# Substitutions in a minibinder against a bacterial flavin reductase like domain-containing protein

The site on this bacterial flavin reductase like domain-containing protein posed a mixed chemical problem. Aromatic and aliphatic side chains lay alongside polar loops, lysines and arginines, so a binder had to cover nonpolar surface without stranding polar groups away from water.

Target sequence: MDVLKPTNLIEVVADSVQYRKSVSKFATGIAIITCEDDDGKVHGMTINSFTSISLDPPTVLISLKPGKAHRLITKSGRFGASILSEAQQDHSSHFSGRPQESLVPDFAIRHSVPTLRQCLAWFECDISERVQVHDHTLFLARVRHCDGIDGSPLMFFGSQYHRPVIASQINA

Starting minibinder, 81 residues: SSLLEEYAQDPGNFSLLVAEAERLISKVKDQKVKDKAQEHLENFQDFFAWGYDDMGGPVEEYRKDAQKFIKKFEEILGEDN

Here is the predicted structure of the unmutated complex.
């Protein structure tokens, strides 16, 4: 038995405050997950759990807790994903329960899902597998269509929004 | 509800807040009111996932947001009468 690893380590979990602080050090982009609600209106939800899984076939993963987005995409089997640019912090706030009074989101209907019309990249996704992990569902999805443009992302780090700093601008 | 108000004090109690809200919804007789209350709860669940699980929002902001949720939620439940 290793004195540095207690025999019942699997029964001990990290402190939740320290865990959140630690995971916040993994910088991410921000995506809006979009789907149609029961009235045909677009529902959007801010996440940072977007991950590329496979190139062939093109596959992504998202992780959601129970809620409206989870229910809707479970029912429809599909969702849109839109990666936010540095200019779109208002969209992140809007779709995370902080409605922005002057923002009217501009959606495009791709083949079968809505996405933001203006974003760094959009993905049309068909769910291929779901895995329940505690209070989250991992949704694995085939990417039917995607496209993107050049630009700088909205970043999330240290539980705060950031814009990238370009090294050439710093060295001038 | 006094339990909703209690669970609104700490984001660590969010699962208890949801369970109590669902218990209150289960007592609603009017299906339209039940559906409206459920949708309001589901919208708040999506909000909580980003604002407090991922962003680590301050406890005081959680309290304000949860109070706003509870106020509208109880208003919806009152439509059952």

All structures and binding outcomes described here were predicted by a model, and none was measured. The binder engaged the target mainly through helix 3, where the substituted residues lay unless stated otherwise. Each mutant was made from the running best, initially the starting design, and compared with it.

## 1. N43F and Q45Y

The pair N43F and Q45Y was strongly disfavored by the calculation. Binder Asn43 had grazed target His43 and Lys68, while Gln45 had lightly touched target Pro66 and Gly67. The mutant could not be placed reliably on the target. The aromatic rings may have crowded the interface, but neither could be blamed individually.

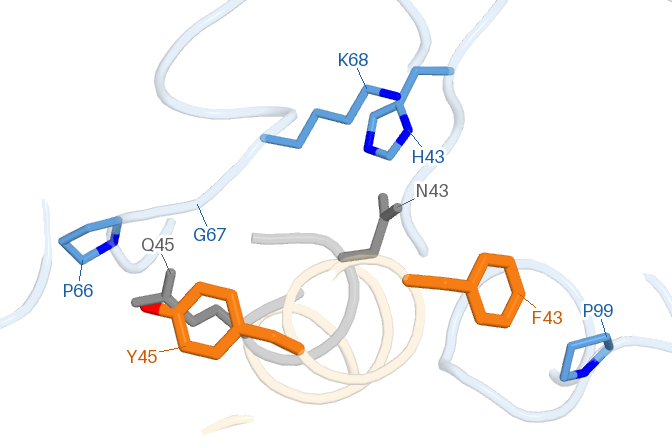
N43F and Q45Y with target His43, Pro66, Gly67, Lys68 and Pro99, showing old side chains in gray, new ones in orange and target residues in blue. In every panel, a dashed line is a polar contact in that particular model; the text goes by what most predictions agree on, which may be fewer bonds.

## 2. W50F

W50F left the design about as likely to bind, by the model, and was not retained. Binder Trp50 had nestled among target Ile30, Thr46, Ile47, Asn48, Ser96, Phe156 and Tyr161, hydrogen bonding to the last. Phenylalanine lost Tyr161 but kept the other partners, suggesting that aromatic packing mattered more than the hydrogen bond.

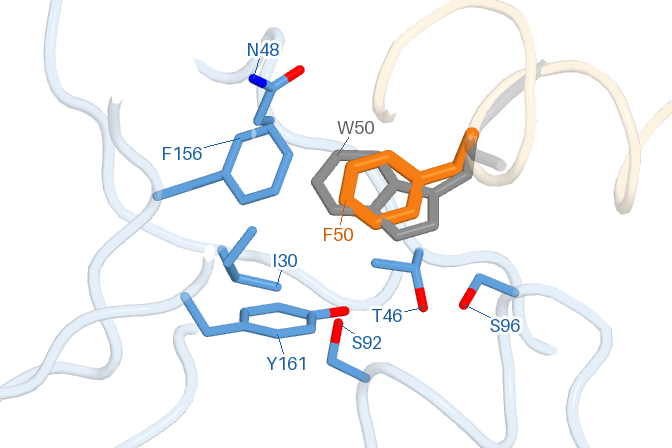
W50F among target residues including Ile30, Asn48, Phe156 and Tyr161.

## 3. F48L

The calculation was indifferent to F48L, and Phe48 stayed. Leucine gave up a marginal contact with target Lys65, which binder Phe14 now met. Elsewhere, packing against target Ala69 and Phe95 appeared and the hydrogen bond to target Tyr161 disappeared, changes that may have offset one another.

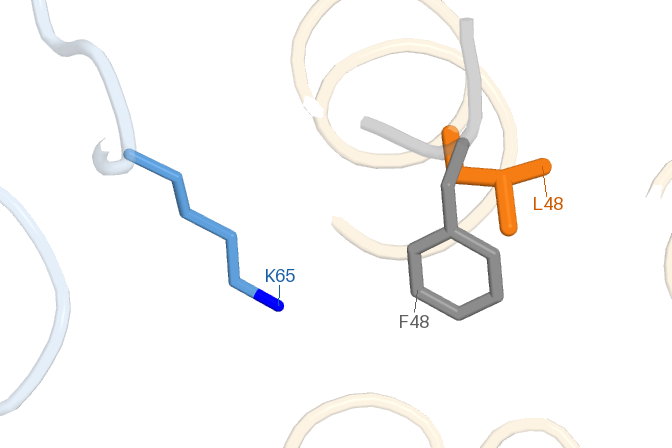
F48L with target Lys65.

## 4. E61W

E61W, in helix 4, was neither favored nor disfavored by the calculation and was set aside. A salt bridge to target Arg98 gave way to packing against target Phe156. The binder shifted, and its Met55 reached target Asn48. The added packing perhaps compensated for the lost charge pair.

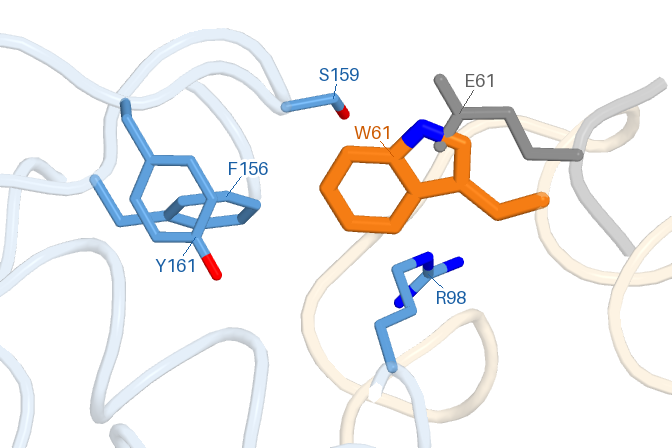
E61W with target Arg98, Phe156, Ser159 and Tyr161, the old binder superimposed on the new pose.

## 5. D54V

D54V was strongly favored by the calculation and became the running best. Binder Asp54 had only skimmed target Asn48, Phe156 and Ser159, whereas valine rested against the Phe156 ring. A carboxylate is costly to shield from water, so a nonpolar group probably suited this surface better. The gain came despite a lost hydrogen bond between the binder's Met55 backbone and target Ser159.

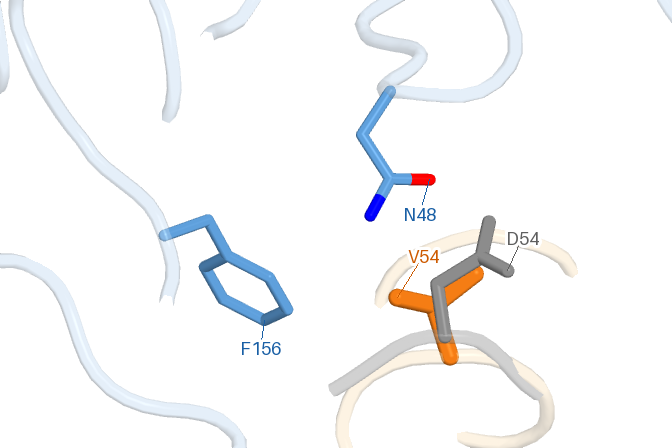
D54V with target Asn48 and Phe156.

## 6. E39G and F47Y

Together, E39G and F47Y made the design less likely to bind, by the model. Glycine removed the packing and salt bridge between binder Glu39 and target Lys68, and may also have loosened the helix. Tyr47 kept contact with target Ser96 and Gly97 but lost Arg98. Either substitution could have contributed.

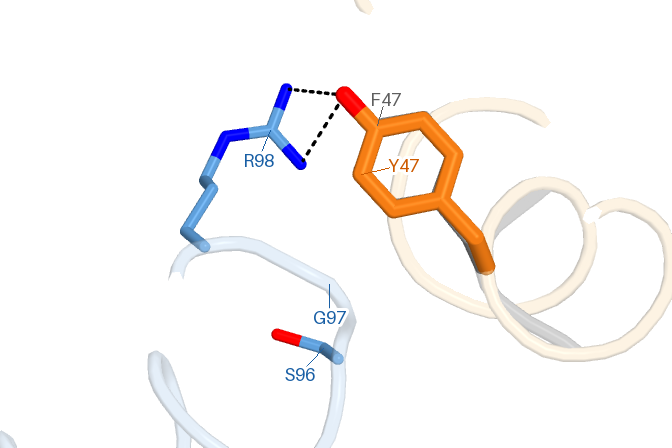
F47Y with target Ser96, Gly97 and Arg98.

## 7. E39T

With E39T, the predicted likelihood of binding hardly moved, and the running best stood. Threonine only brushed target Lys68, forfeiting the salt bridge, but it also removed a negative charge near target Asp37. Lost attraction and relieved repulsion may have balanced.

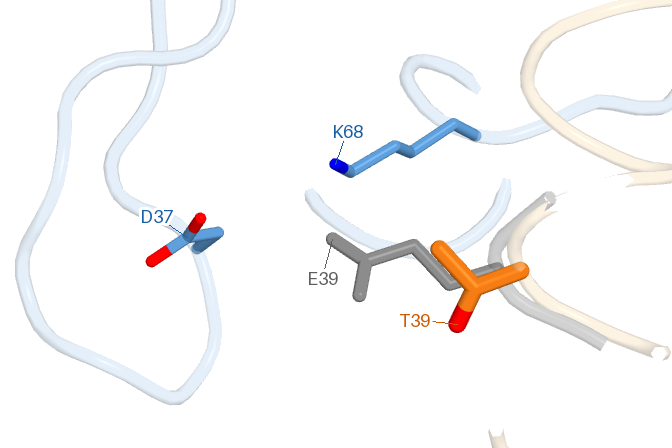
E39T with target Asp37 and Lys68.

## 8. E39Y

The calculation heavily disfavored E39Y. Tyrosine still lay against target Lys68 but could form no salt bridge. Because threonine had lost that bridge without penalty, the bulky ring was the likelier cause, although the contacts did not establish this.

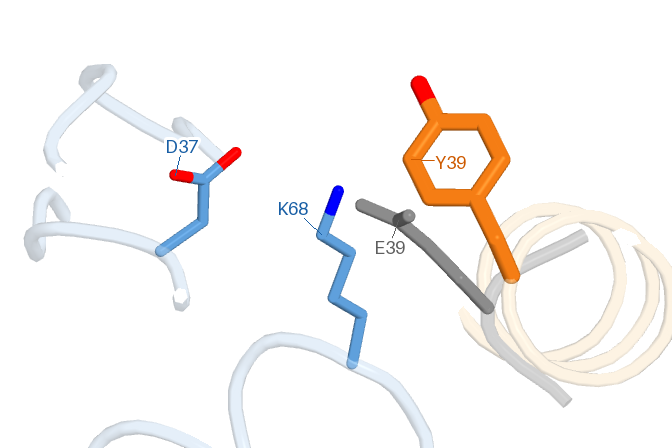
E39Y with target Asp37 and Lys68.

## 9. G56D

G56D, in a binder loop, was disfavored by the calculation. Aspartate turned a glancing contact with target Arg20 into packing and a salt bridge, while binder Phe47 lost target Ser96. The loop may have depended on glycine's backbone freedom more than it benefited from a new charge pair.

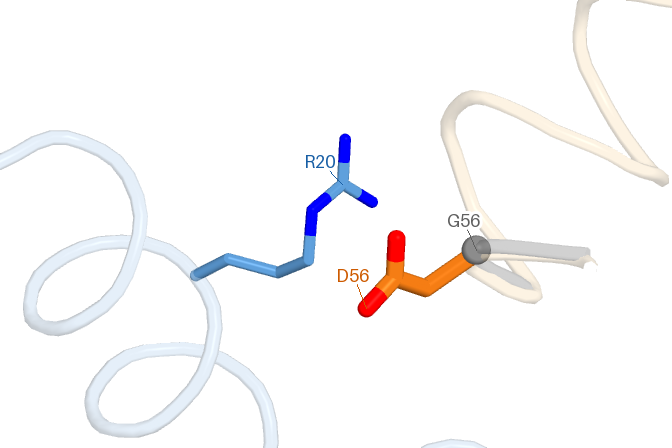
G56D with target Arg20.

## 10. E39D and Q45I

The mutant carrying E39D and Q45I was more likely to bind, by the model, and both joined D54V in the running best. Binder Asp39 kept the salt bridge to target Lys68, added one to Arg71 and no longer lay close to Asp37. Binder Ile45 extended its position's packing from target Pro66 and Gly67 to Lys65, which binder Phe48 and Ala49 now also met.

Against this, binder Phe47 lost target Ser96, and binder Asp53 approached the like-charged target Asp135. Better charge placement and broader nonpolar contact were both plausible sources of the gain, but their effects were not separated.

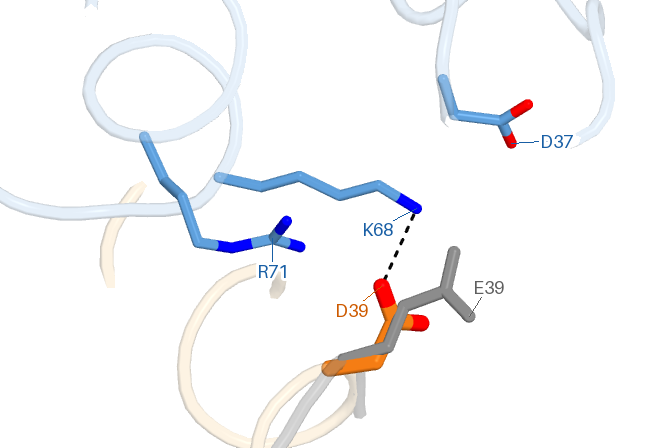
E39D with target Asp37, Lys68 and Arg71.

## 11. D46A

D46A made binding far less likely, by the model. Binder Asp46 had hydrogen bonded to target His43 and to the backbone of Lys68 and Ala69. Alanine offered only packing against target Met45 and Ser96, and binder Asp39 and Glu42 also lost contacts. New backbone hydrogen bonds from the binder to target Arg20 and Ser159 did not compensate. The carboxylate, a good partner for backbone amides, probably anchored this stretch of helix.

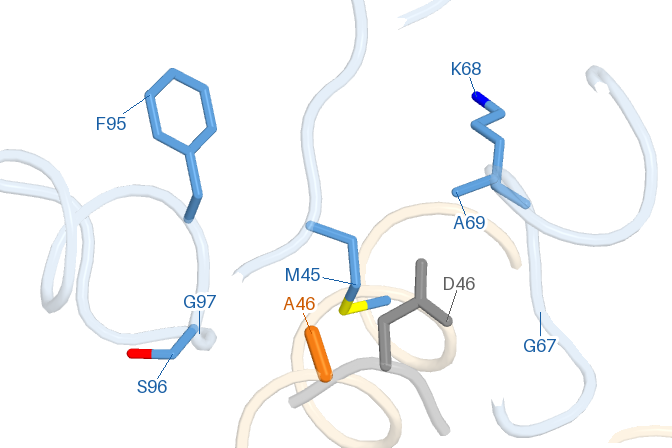
D46A with target residues including Met45, Lys68, Ala69 and Ser96.

## 12. D53L and G56Y

The calculation disfavored D53L combined with the loop substitution G56Y. Leu53 escaped the repulsion from target Asp135 but surrendered the salt bridge to Lys65, and Tyr56 found no lasting partner. The binder's links from Asp39 to target Arg71 and from Trp50 to target Tyr161 also suffered, although its Glu61 paired with target Arg98. Losing either the Lys65 bridge or the loop glycine could have explained the decline.

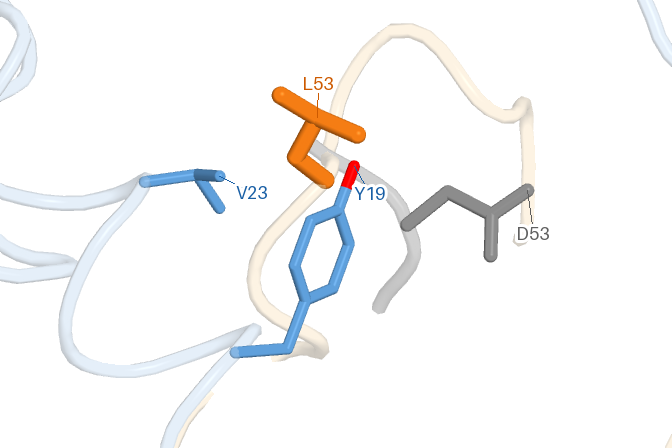
D53L with target Tyr19 and Val23, the old binder superimposed on the new pose.

## 13. V54T and M55N

V54T with M55N was much less likely to bind, by the model. Thr54 lost valine's packing against target Phe156 and scarcely reached Asn48, while Asn55 still touched the ring. Both substitutions put polar groups near an aromatic surface. The result was consistent with the nonpolar preference suggested by D54V, though each substitution's share was unknown.

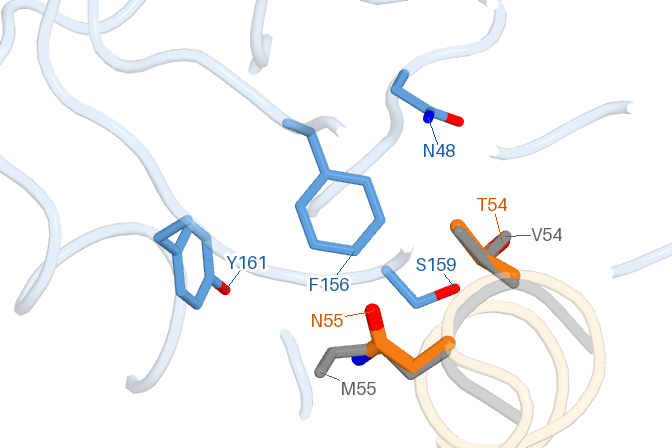
V54T and M55N with target Asn48, Phe156, Ser159 and Tyr161.

## 14. G51N

G51N was favored by the calculation and was carried into the running best. Binder Gly51 had made no persistent target contact, whereas asparagine hydrogen bonded to target Arg98 and the backbone of Ser96. Its small amide apparently matched polar groups that glycine could not reach.

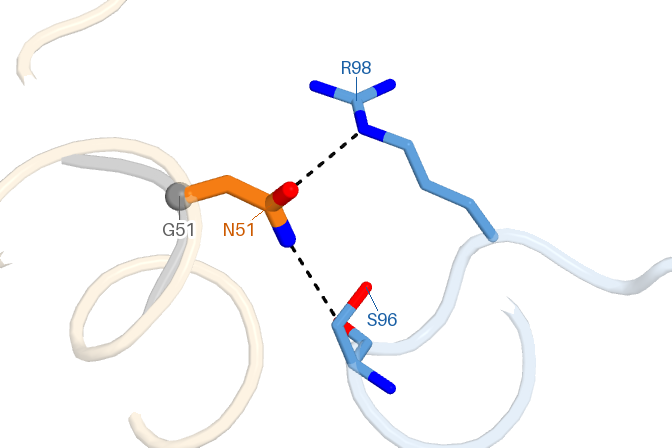
G51N with target Ser96 and Arg98.

## 15. N51F

N51F lowered the modelled likelihood of binding, so Asn51 was kept. Phenylalanine leaned on target Ser96 and Arg98 but could not reproduce the hydrogen bonds, suggesting that this position rewarded polar pairing over simple contact.

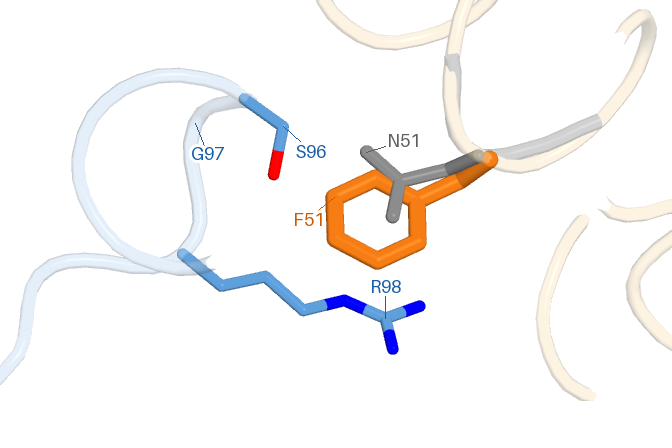
N51F with target Ser96, Gly97 and Arg98.

## The best design and the preferences of the site

The best design overall carried E39D, Q45I, G51N and D54V. The calculation strongly favored it over the start, and its interface was predicted with confidence.

Final sequence: SSLLEEYAQDPGNFSLLVAEAERLISKVKDQKVKDKAQDHLENFIDFFAWNYDVMGGPVEEYRKDAQKFIKKFEEILGEDN

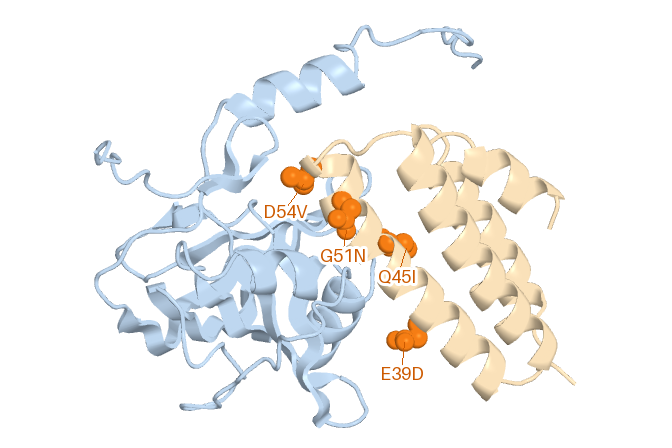
The final complex, with the target in pale blue, the binder in pale orange and side chains that differ from the start as orange spheres.

The predictions favored a binder helix with aspartate at position 46 to engage target His43 and the nearby backbone, and an aromatic ring at 50, where tryptophan and phenylalanine fared alike. They preferred nonpolar Val54 and Met55 against target Phe156, and a hydrogen-bonding asparagine at 51. Binder Asp39 and Ile45 were favored as a pair, while acidic Glu42, Asp53 and Asp65 complemented target Arg71, Lys65 and Arg98, respectively.

The calculation argued against removing the carboxylate at binder position 46, and against tyrosine at 39, phenylalanine at 51 or aspartate at 54. It also disfavored aromatics at 43 and 45 together, polar residues at 54 and 55 together, and both mutants that replaced the loop residue Gly56.